Side-chain replacements in an antibody Fv against a cyanobacterial DUF2283 domain-containing protein

The starting design is an antibody Fv that lies across the strands and adjoining loops of a DUF2283 domain-containing protein from Cyanobacteriota. Every structure and binding effect described here is predicted by computation, not measured.

Target: MAVVEESLDYLKFVPLLQDLPKRPFLLLYDAEADVLYIDFHNPPISSDDTELTDDDVVIRYGENDEVVGLTVLHAGDRPLPKLA

Starting design: VH: QVELVQSGAEVKKPGESLKISCKGSGYGFSVLYIGWVRQAPGKGLEWMGIILVQKSVIRYSPSFQGQVTISADKSISTAYLQWSSLKASDTAMYYCARANMTGYLYYLDYWGQGTLVTVSS VL: DIALTQPASVSGSPGQSITISCTGTSSDIGGYSYVSWYQQHPGKAPKLMIYEDSKRPSGVSNRFSGSKSGNTASLTISGLQAEDEADYYCSSTGGSNFTGVFGGGTKLTVL

Predicted complex (target, then binder):
Amino acid sequence: MAVVEESLDYLKFVPLLQDLPKRPFLLLYDAEADVLYIDFHNPPISSDDTELTDDDVVIRYGENDEVVGLTVLHAGDRPLPKLA
Amino acid sequence: QVELVQSGAEVKKPGESLKISCKGSGYGFSVLYIGWVRQAPGKGLEWMGIILVQKSVIRYSPSFQGQVTISADKSISTAYLQWSSLKASDTAMYYCARANMTGYLYYLDYWGQGTLVTVSS
Amino acid sequence: DIALTQPASVSGSPGQSITISCTGTSSDIGGYSYVSWYQQHPGKAPKLMIYEDSKRPSGVSNRFSGSKSGNTASLTISGLQAEDEADYYCSSTGGSNFTGVFGGGTKLTVL
Repeated sequence: MAVVEESLDYLKFVPLLQDLPKRPFLLLYDAEADVLYIDFHNPPISSDDTELTDDDVVIRYGENDEVVGLTVLHAGDRPLPKLA
Repeated sequence: QVELVQSGAEVKKPGESLKISCKGSGYGFSVLYIGWVRQAPGKGLEWMGIILVQKSVIRYSPSFQGQVTISADKSISTAYLQWSSLKASDTAMYYCARANMTGYLYYLDYWGQGTLVTVSS
Repeated sequence: DIALTQPASVSGSPGQSITISCTGTSSDIGGYSYVSWYQQHPGKAPKLMIYEDSKRPSGVSNRFSGSKSGNTASLTISGLQAEDEADYYCSSTGGSNFTGVFGGGTKLTVL
């Protein structure tokens, strides 16, 4: 299997963008720890407060309660979001 | 204020096991990242790894993967660093520090006092 | 592991400004990364002096400033004082492997 074909597998996530808010975001996946980082600023900005949800998401809040990022734990164990 | 208190100094022989601790206090307990840093005598600082205490999500530095075990007990806000079989080269000061995360990037804003581990025959 | 390069030592006189460099690559300093700087006095734990390239924690003197250009980060200490004599480490958590790394450290001597 060619390296190009493996890289093209990432296109599977592109259709999901249709269901997301229209704003810039960064995705960074740490496959070893199985953690997905989602940041809404480039570069990422500091958080003033954090919240760990019951479903293993750390919500990172900036100034004025802006959500500046999400840290998704156990990201590879989650079902595909087809609910909307 | 965040305060990190580490277990006391240890004097061990090669081949013995050891588990040292780092207890966090004064921090809201929903999220606590603890990193471990080694400093051999007369040497610089080395990253060992980082753990999210509440969920035991761990990232090791490649140099330390398989050489140590990082773990936590969320009920007491404590992280651990553990060796199954110590070597003389494990002699060092070991610091824990709270990692403040900016996305996937982090810095160490509060440091424990250090635990000196001495391994000699 | 990729080490960040710092000079082994720097020196200055009281009242002067000095700069400590920290050089890496586009994958650890020049890319998606933040540099932090730590001060360590003999026998003491390190203390955070600069984070996110140029920000100071509360309680750190404004004599300390950080900057980054290309693959080089810099810590500048103005109005040098005797208590600034210590070891200084840069650190980066950037790069594709989420690896934290320290520079080799710089001993600052105040003459």

Numbering runs sequentially along each chain, and antibody residues are marked heavy or light. Heavy Val31, Leu52, Gln54 and Val57 cover a mostly nonpolar patch formed by target Thr50, Leu52, Val58 and Leu73. Heavy Lys55 forms a salt bridge with target Asp56, and heavy Arg59 pairs with target Asp30 and Glu32. Heavy Tyr104 and light Phe98 meet the strands around target Leu28 and Tyr37, while heavy Thr102 and light Tyr32, Tyr34 and Glu52 line the target loop from Asn42 to Ser46. Each design is built from, and compared with, the best so far, called the incumbent.

Design 1. Heavy Tyr104 to Leu comes with light Phe98 to His. Both original rings rest on target Leu28 and Tyr37, and the phenylalanine also reaches Tyr29 and Asp30. Predicted binding is reduced. No reliable pose emerges, so lost aromatic packing is only a plausible explanation, and neither replacement can be blamed alone.

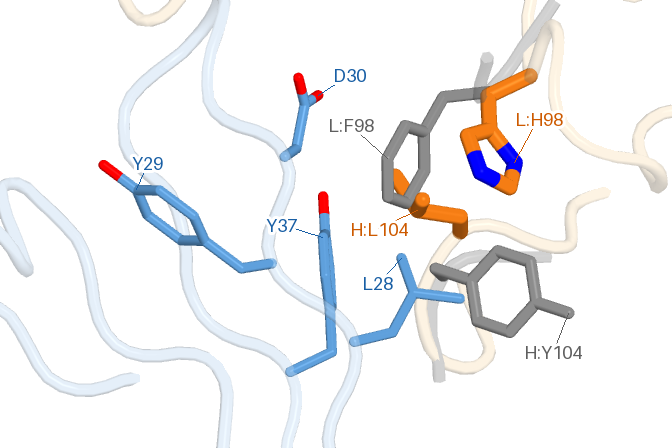
Heavy Tyr104 to Leu and light Phe98 to His, with old side chains gray, new ones orange, and target Leu28, Tyr29, Asp30 and Tyr37 blue. Throughout, dashed lines are the polar contacts of just the one model drawn; the description keeps to bonds found in a majority of the models.

Design 2. The replacements are heavy Ser30 to Arg and light Tyr51 to His. The serine grazes target Thr50, Glu51 and Leu52, while the framework tyrosine has no lasting target contact. Predicted binding is essentially unchanged, and the incumbent stays. The arginine only brushes target Thr50 and Leu52, the histidine finds no partner, and light Phe98 loses contact with target Tyr37. Neither new side chain appears to add a useful interaction.

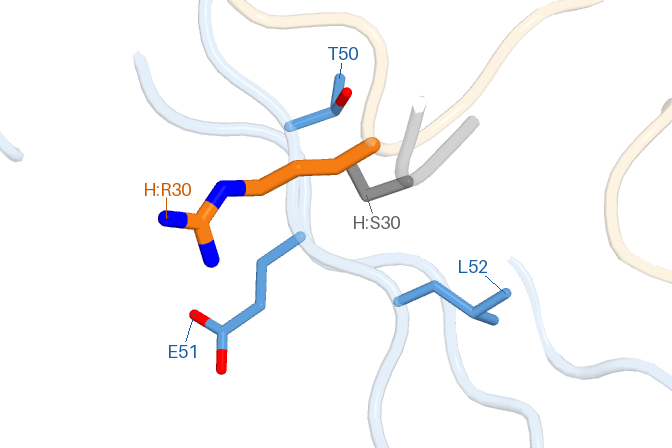
Heavy Ser30 to Arg beside target Thr50, Glu51 and Leu52.

Design 3. Heavy Tyr33 to Leu replaces a CDR-H1 ring that just reaches target Val58 and Thr71. The design is predicted to bind about as tightly as the incumbent and is not kept. The leucine makes no steady contact, although hydrogen bonds appear from heavy Ser30, Val31 and Met101 to target Asp49, Thr50 and Ser47, respectively. Extra hydrogen bonds need not add up to a net gain.

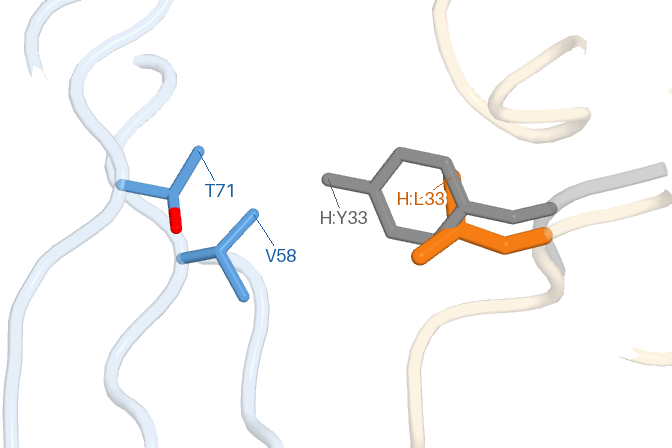
Heavy Tyr33 to Leu near target Val58 and Thr71.

Design 4. Heavy Val31 to Met is paired with heavy Gln54 to Trp. The valine sits against target Thr50, Leu52 and Val58, and the glutamine shares that leucine. This design is predicted to bind more weakly, and its placement is uncertain. Enlarging both side chains around the same target residue may crowd the patch.

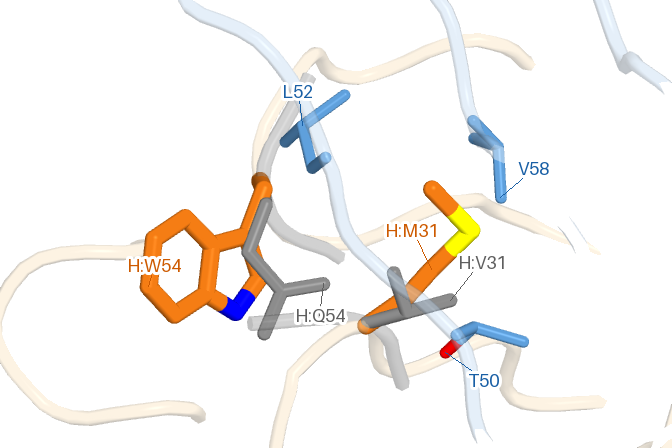
Heavy Val31 to Met and Gln54 to Trp with target Thr50, Leu52 and Val58.

Design 5. Heavy Tyr33 to Phe removes only the hydroxyl from the ring that skims target Val58 and Thr71. Predicted binding is reduced, with no dependable pose to inspect. An essential hydroxyl would be a tempting explanation, but leucine also lacks one and is tolerated. The contacts do not explain the difference.

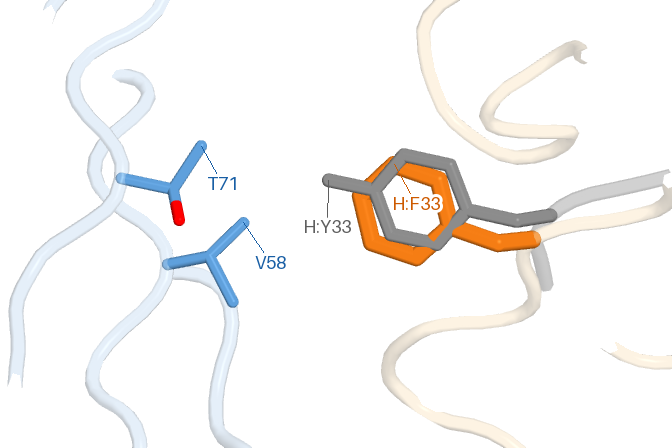
Heavy Tyr33 to Phe near target Val58 and Thr71.

Design 6. This combines heavy Leu52 to Phe with heavy Thr102 to Ala. The leucine leans on target Leu73, and the threonine on target Pro44 and Ile45. There is no clear change in predicted binding, so neither is carried forward. The phenylalanine extends its contacts to target Leu52 and Val58, and the alanine adds target Ser46. The two replacements could each be neutral, or their effects could cancel.

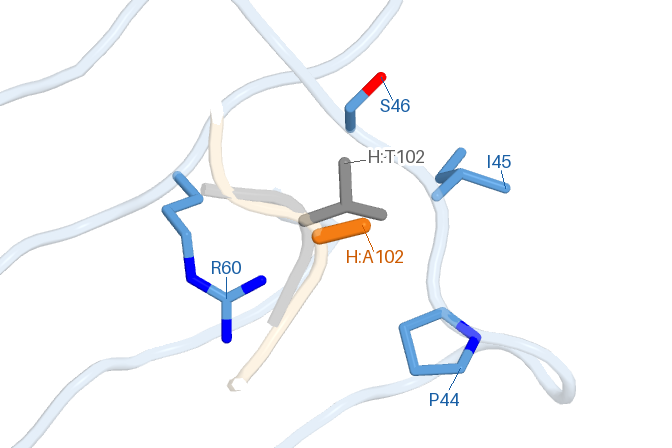
Heavy Thr102 to Ala with target Pro44, Ile45, Ser46 and Arg60.

Design 7. Heavy Tyr33 to Glu puts an acid where the ring lightly meets target Val58 and Thr71. The result is predicted to bind more weakly and has no well-defined pose. A carboxylate beside these uncharged side chains may give up water without finding a compensating partner.

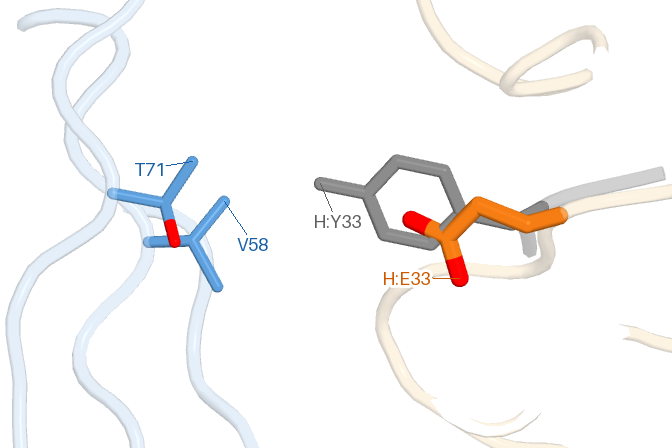
Heavy Tyr33 to Glu near target Val58 and Thr71.

Design 8. Heavy Ser30 to Phe accompanies heavy Lys55 to Tyr. The serine lies at the edge of target Thr50, Glu51 and Leu52, while the lysine runs along target Leu52 and Leu73 and pairs with Asp56. Predicted binding is reduced, and the complex cannot be modelled with confidence. Tyrosine cannot keep the salt bridge, which is a likely cost, though the added bulk at heavy position 30 may also matter.

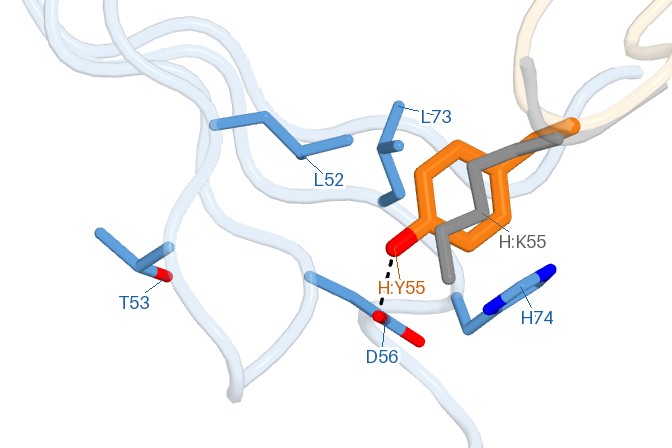
Heavy Lys55 to Tyr among target Leu52, Thr53, Asp56, Leu73 and His74.

Design 9. Here the replacements are heavy Arg59 to His and light Tyr32 to His. The arginine forms salt bridges with target Asp30 and Glu32, and the tyrosine touches target Asn42. Predicted binding holds level, leaving the incumbent in place. The heavy histidine hydrogen-bonds to target Asp30, the light one to Asn42, and the backbone of heavy Tyr60 to Glu32. These bonds may offset the missing salt bridges and some packing lost by heavy Val31 and Gln54, or the bridges may simply contribute little.

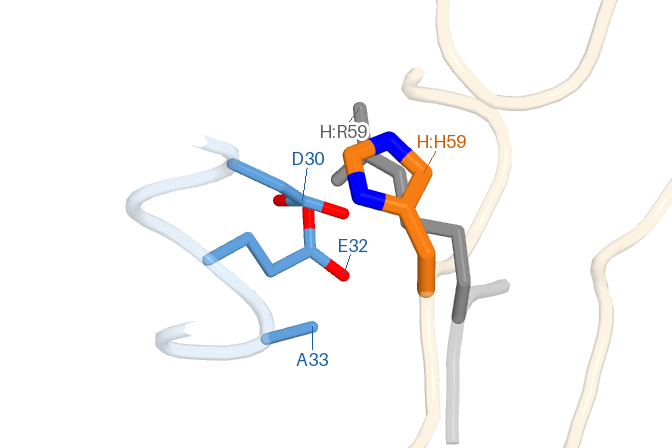
Heavy Arg59 to His facing target Asp30, Glu32 and Ala33.

Design 10. Heavy Gln54 to Tyr is combined with heavy Gly103 to Ala. The glutamine contacts target Leu52, and the CDR-H3 glycine lies just within reach of target Tyr37, Asp39, Pro44 and Arg60. Weaker binding is predicted, without a trustworthy pose. The loop may need glycine's small size or backbone freedom, but this design also shares an aromatic at heavy position 54 with design 4, so the cause stays open.

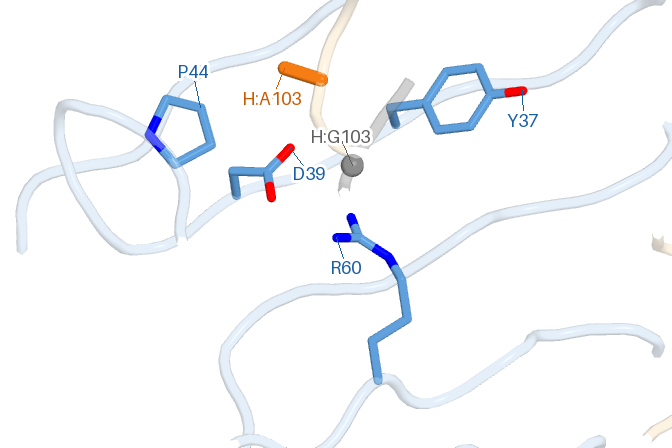
Heavy Gly103 to Ala among target Tyr37, Asp39, Pro44 and Arg60.

Design 11. Heavy Leu52 to Tyr comes with light Phe98 to Met. The leucine meets target Leu73, and the phenylalanine spans target Leu28, Tyr29, Asp30 and Tyr37. Predicted binding is reduced, and the new contacts are unresolved. Since phenylalanine is accommodated at heavy position 52 in design 6, a hydroxyl on that nonpolar patch is one suspect, but the methionine cannot be excluded.

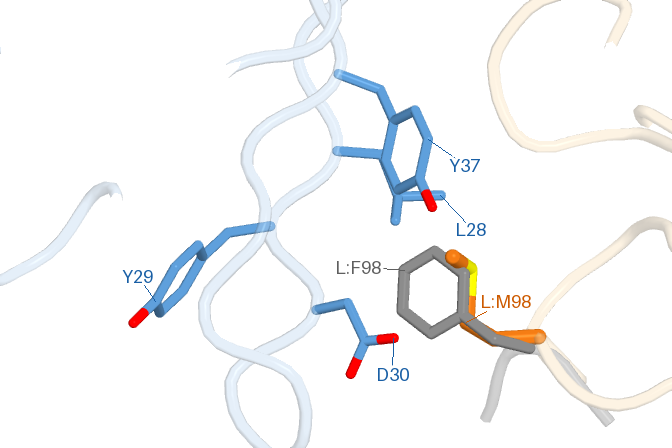
Light Phe98 to Met with target Leu28, Tyr29, Asp30 and Tyr37.

Design 12. Heavy Asn100 to Val and heavy Thr102 to Ala both alter CDR-H3. The asparagine has no persistent contact, and the threonine rests on target Pro44 and Ile45. The design is predicted to bind far more tightly and becomes the incumbent. The valine lies against target Ser47, and the alanine against Pro44 and Ser46. Heavy Met101 gains a backbone-to-backbone hydrogen bond with target Ser47, heavy Arg98 a salt bridge with target Asp48, and heavy Leu105 a contact with target Pro44. Together, the compact nonpolar side chains seem to let CDR-H3 settle along the target loop.

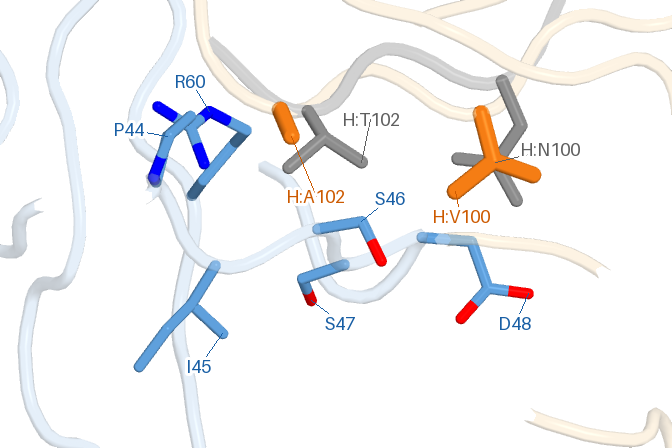
Heavy Asn100 to Val and Thr102 to Ala with target Pro44 through Asp48 and Arg60.

Design 13. Heavy Arg59 to Asp reverses the charge that pairs with target Asp30 and Glu32. Predicted binding is about unchanged, and the arginine stays. The salt bridges are gone and the new acid sits close to the like-charged target Asp30. This suggests that the pairing is worth little, perhaps because water screens it.

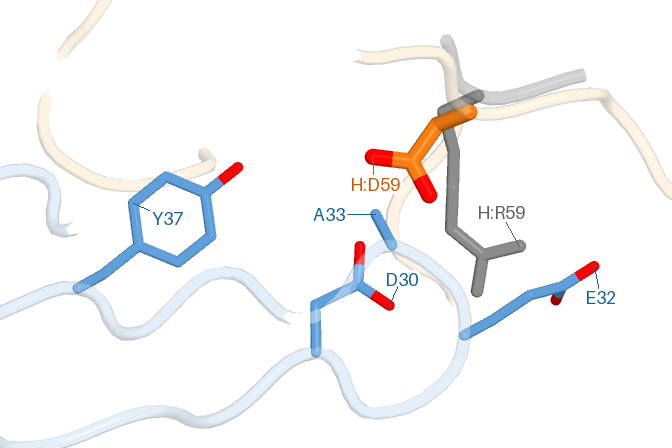
Heavy Arg59 to Asp with target Asp30, Glu32, Ala33 and Tyr37.

Design 14. Heavy Tyr33 to Met is joined by heavy Met101 to Ile. The tyrosine is the one bordering target Val58 and Thr71 in the starting design, and the methionine's backbone bonds to that of target Ser47. Predicted binding is greatly reduced, and no convincing pose remains. A beta-branched isoleucine might distort the backbone pairing, but heavy position 33 is sensitive on its own, so either replacement could be responsible.

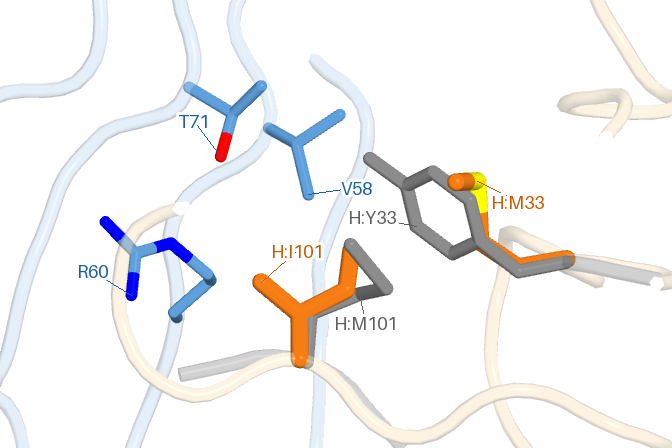
Heavy Met101 to Ile and Tyr33 to Met near target Val58, Arg60 and Thr71.

Design 15. Heavy Tyr104 to Arg replaces the ring lying on target Leu28 and Tyr37. Predicted binding is improved, and the arginine is carried forward. It touches the same target residues, so the contacts alone do not explain the gain. Its long aliphatic stem may preserve the packing while the guanidinium interacts favorably with the target's tyrosine ring.

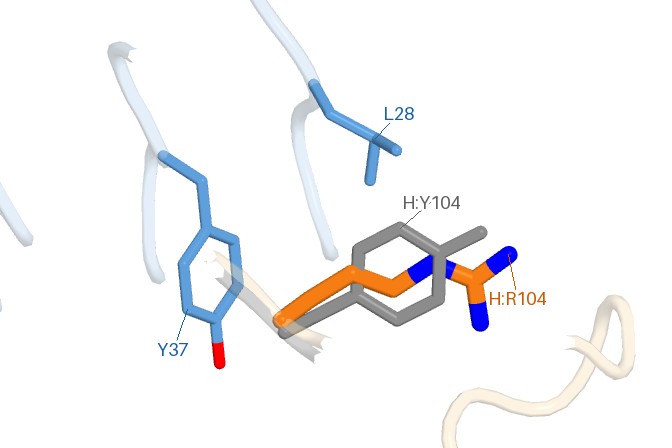
Heavy Tyr104 to Arg against target Leu28 and Tyr37.

Design 16. Heavy Phe29 to Lys changes a CDR-H1 residue with no regular target contact. This design is predicted to bind more tightly and takes over as incumbent. The lysine itself only grazes target Thr50. However, heavy Ser30 now rests on that threonine and hydrogen-bonds to the backbone of target Asp48, and heavy Val31 trades its packing on the threonine for a backbone hydrogen bond. Heavy Leu105 leaves target Pro44. The benefit is probably indirect, through a repositioned CDR-H1.

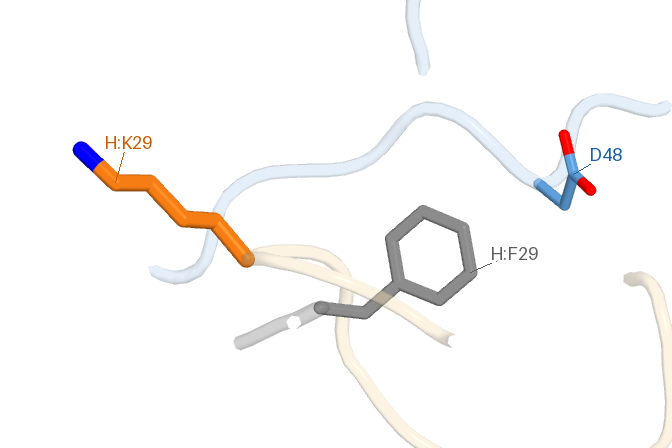
Heavy Phe29 to Lys shown with target Asp48.

Design 17. Heavy Val100 to Asn restores the starting residue where the valine now contacts target Ser47 and Asp48. Predicted binding is reduced, so the valine stays. The asparagine hydrogen-bonds to target Asp48 and heavy Tyr107 engages target Ser46, but heavy Ser30 and Arg98 lose their packing on target Thr50 and Asp48, respectively. This isolates a contribution from the valine, whose nonpolar fit seems to outweigh the new hydrogen bonds.

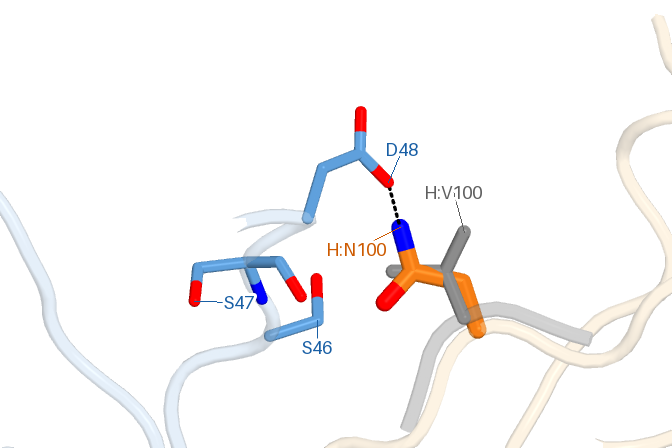
Heavy Val100 to Asn beside target Ser46, Ser47 and Asp48.

Design 18. Light Phe98 to His, this time alone, replaces the ring on target Tyr29, Asp30 and Tyr37. Predicted binding stays much the same, and the phenylalanine is retained. The histidine holds no steady contact, while heavy Tyr107 picks up target Ser46. The ring's packing looks dispensable here. That points toward heavy Leu104 as the problem in design 1, although the surrounding interface differs between the two.

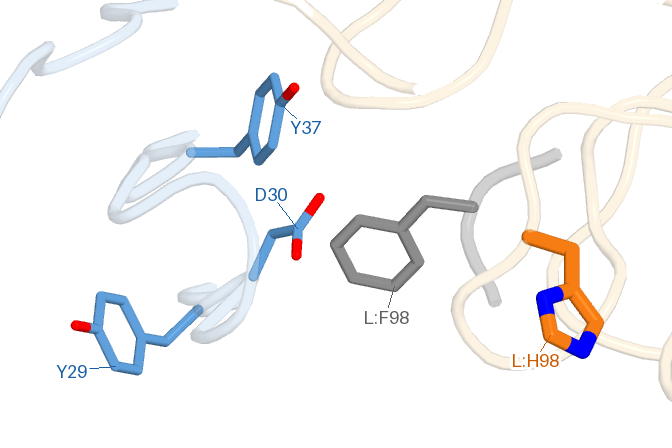
Light Phe98 to His with target Tyr29, Asp30 and Tyr37.

Design 16 ranks highest in the series and is predicted to bind far more tightly than the starting design. It carries heavy Phe29 to Lys, Asn100 to Val, Thr102 to Ala and Tyr104 to Arg, with the light chain unaltered.

Final design: VH: QVELVQSGAEVKKPGESLKISCKGSGYGKSVLYIGWVRQAPGKGLEWMGIILVQKSVIRYSPSFQGQVTISADKSISTAYLQWSSLKASDTAMYYCARAVMAGRLYYLDYWGQGTLVTVSS VL: DIALTQPASVSGSPGQSITISCTGTSSDIGGYSYVSWYQQHPGKAPKLMIYEDSKRPSGVSNRFSGSKSGNTASLTISGLQAEDEADYYCSSTGGSNFTGVFGGGTKLTVL

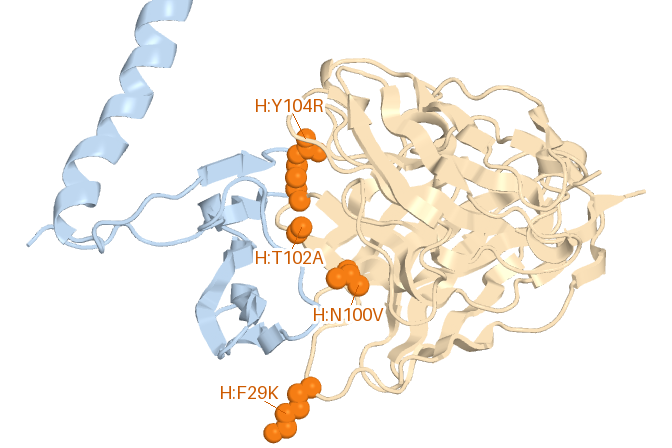
The whole final complex, with the target pale blue, the antibody pale orange, and side chains that differ from the start as orange spheres.

The predictions favor a binder that fits closely along target Pro44 through Thr50. In CDR-H3, that means a compact nonpolar valine at heavy position 100, accompanied by a small alanine at 102, with the heavy Met101 backbone paired to target Ser47 and heavy Arg98 to target Asp48. Lysine is preferred over phenylalanine at heavy position 29, where the neighboring Ser30 and Val31 hydrogen-bond to the same target stretch. Arginine is preferred over tyrosine at heavy position 104, against target Leu28 and Tyr37. The top design also keeps aliphatic heavy Val31, Leu52 and Val57 on the nonpolar patch, heavy Lys55 beside target Asp56, and light Tyr34 and Glu52 on the target loop.

The predictions disfavor Asn at heavy position 100 and Phe or Glu at heavy position 33. Paired replacements suggest, less certainly, avoiding extra bulk at heavy positions 31, 54 and 103, tyrosine at 52 or 55, isoleucine at 101 and leucine at 104. Heavy Arg59 and light Phe98 look well connected, yet each accepts a replacement with little predicted effect, so they appear to matter less than the fit along the target loop.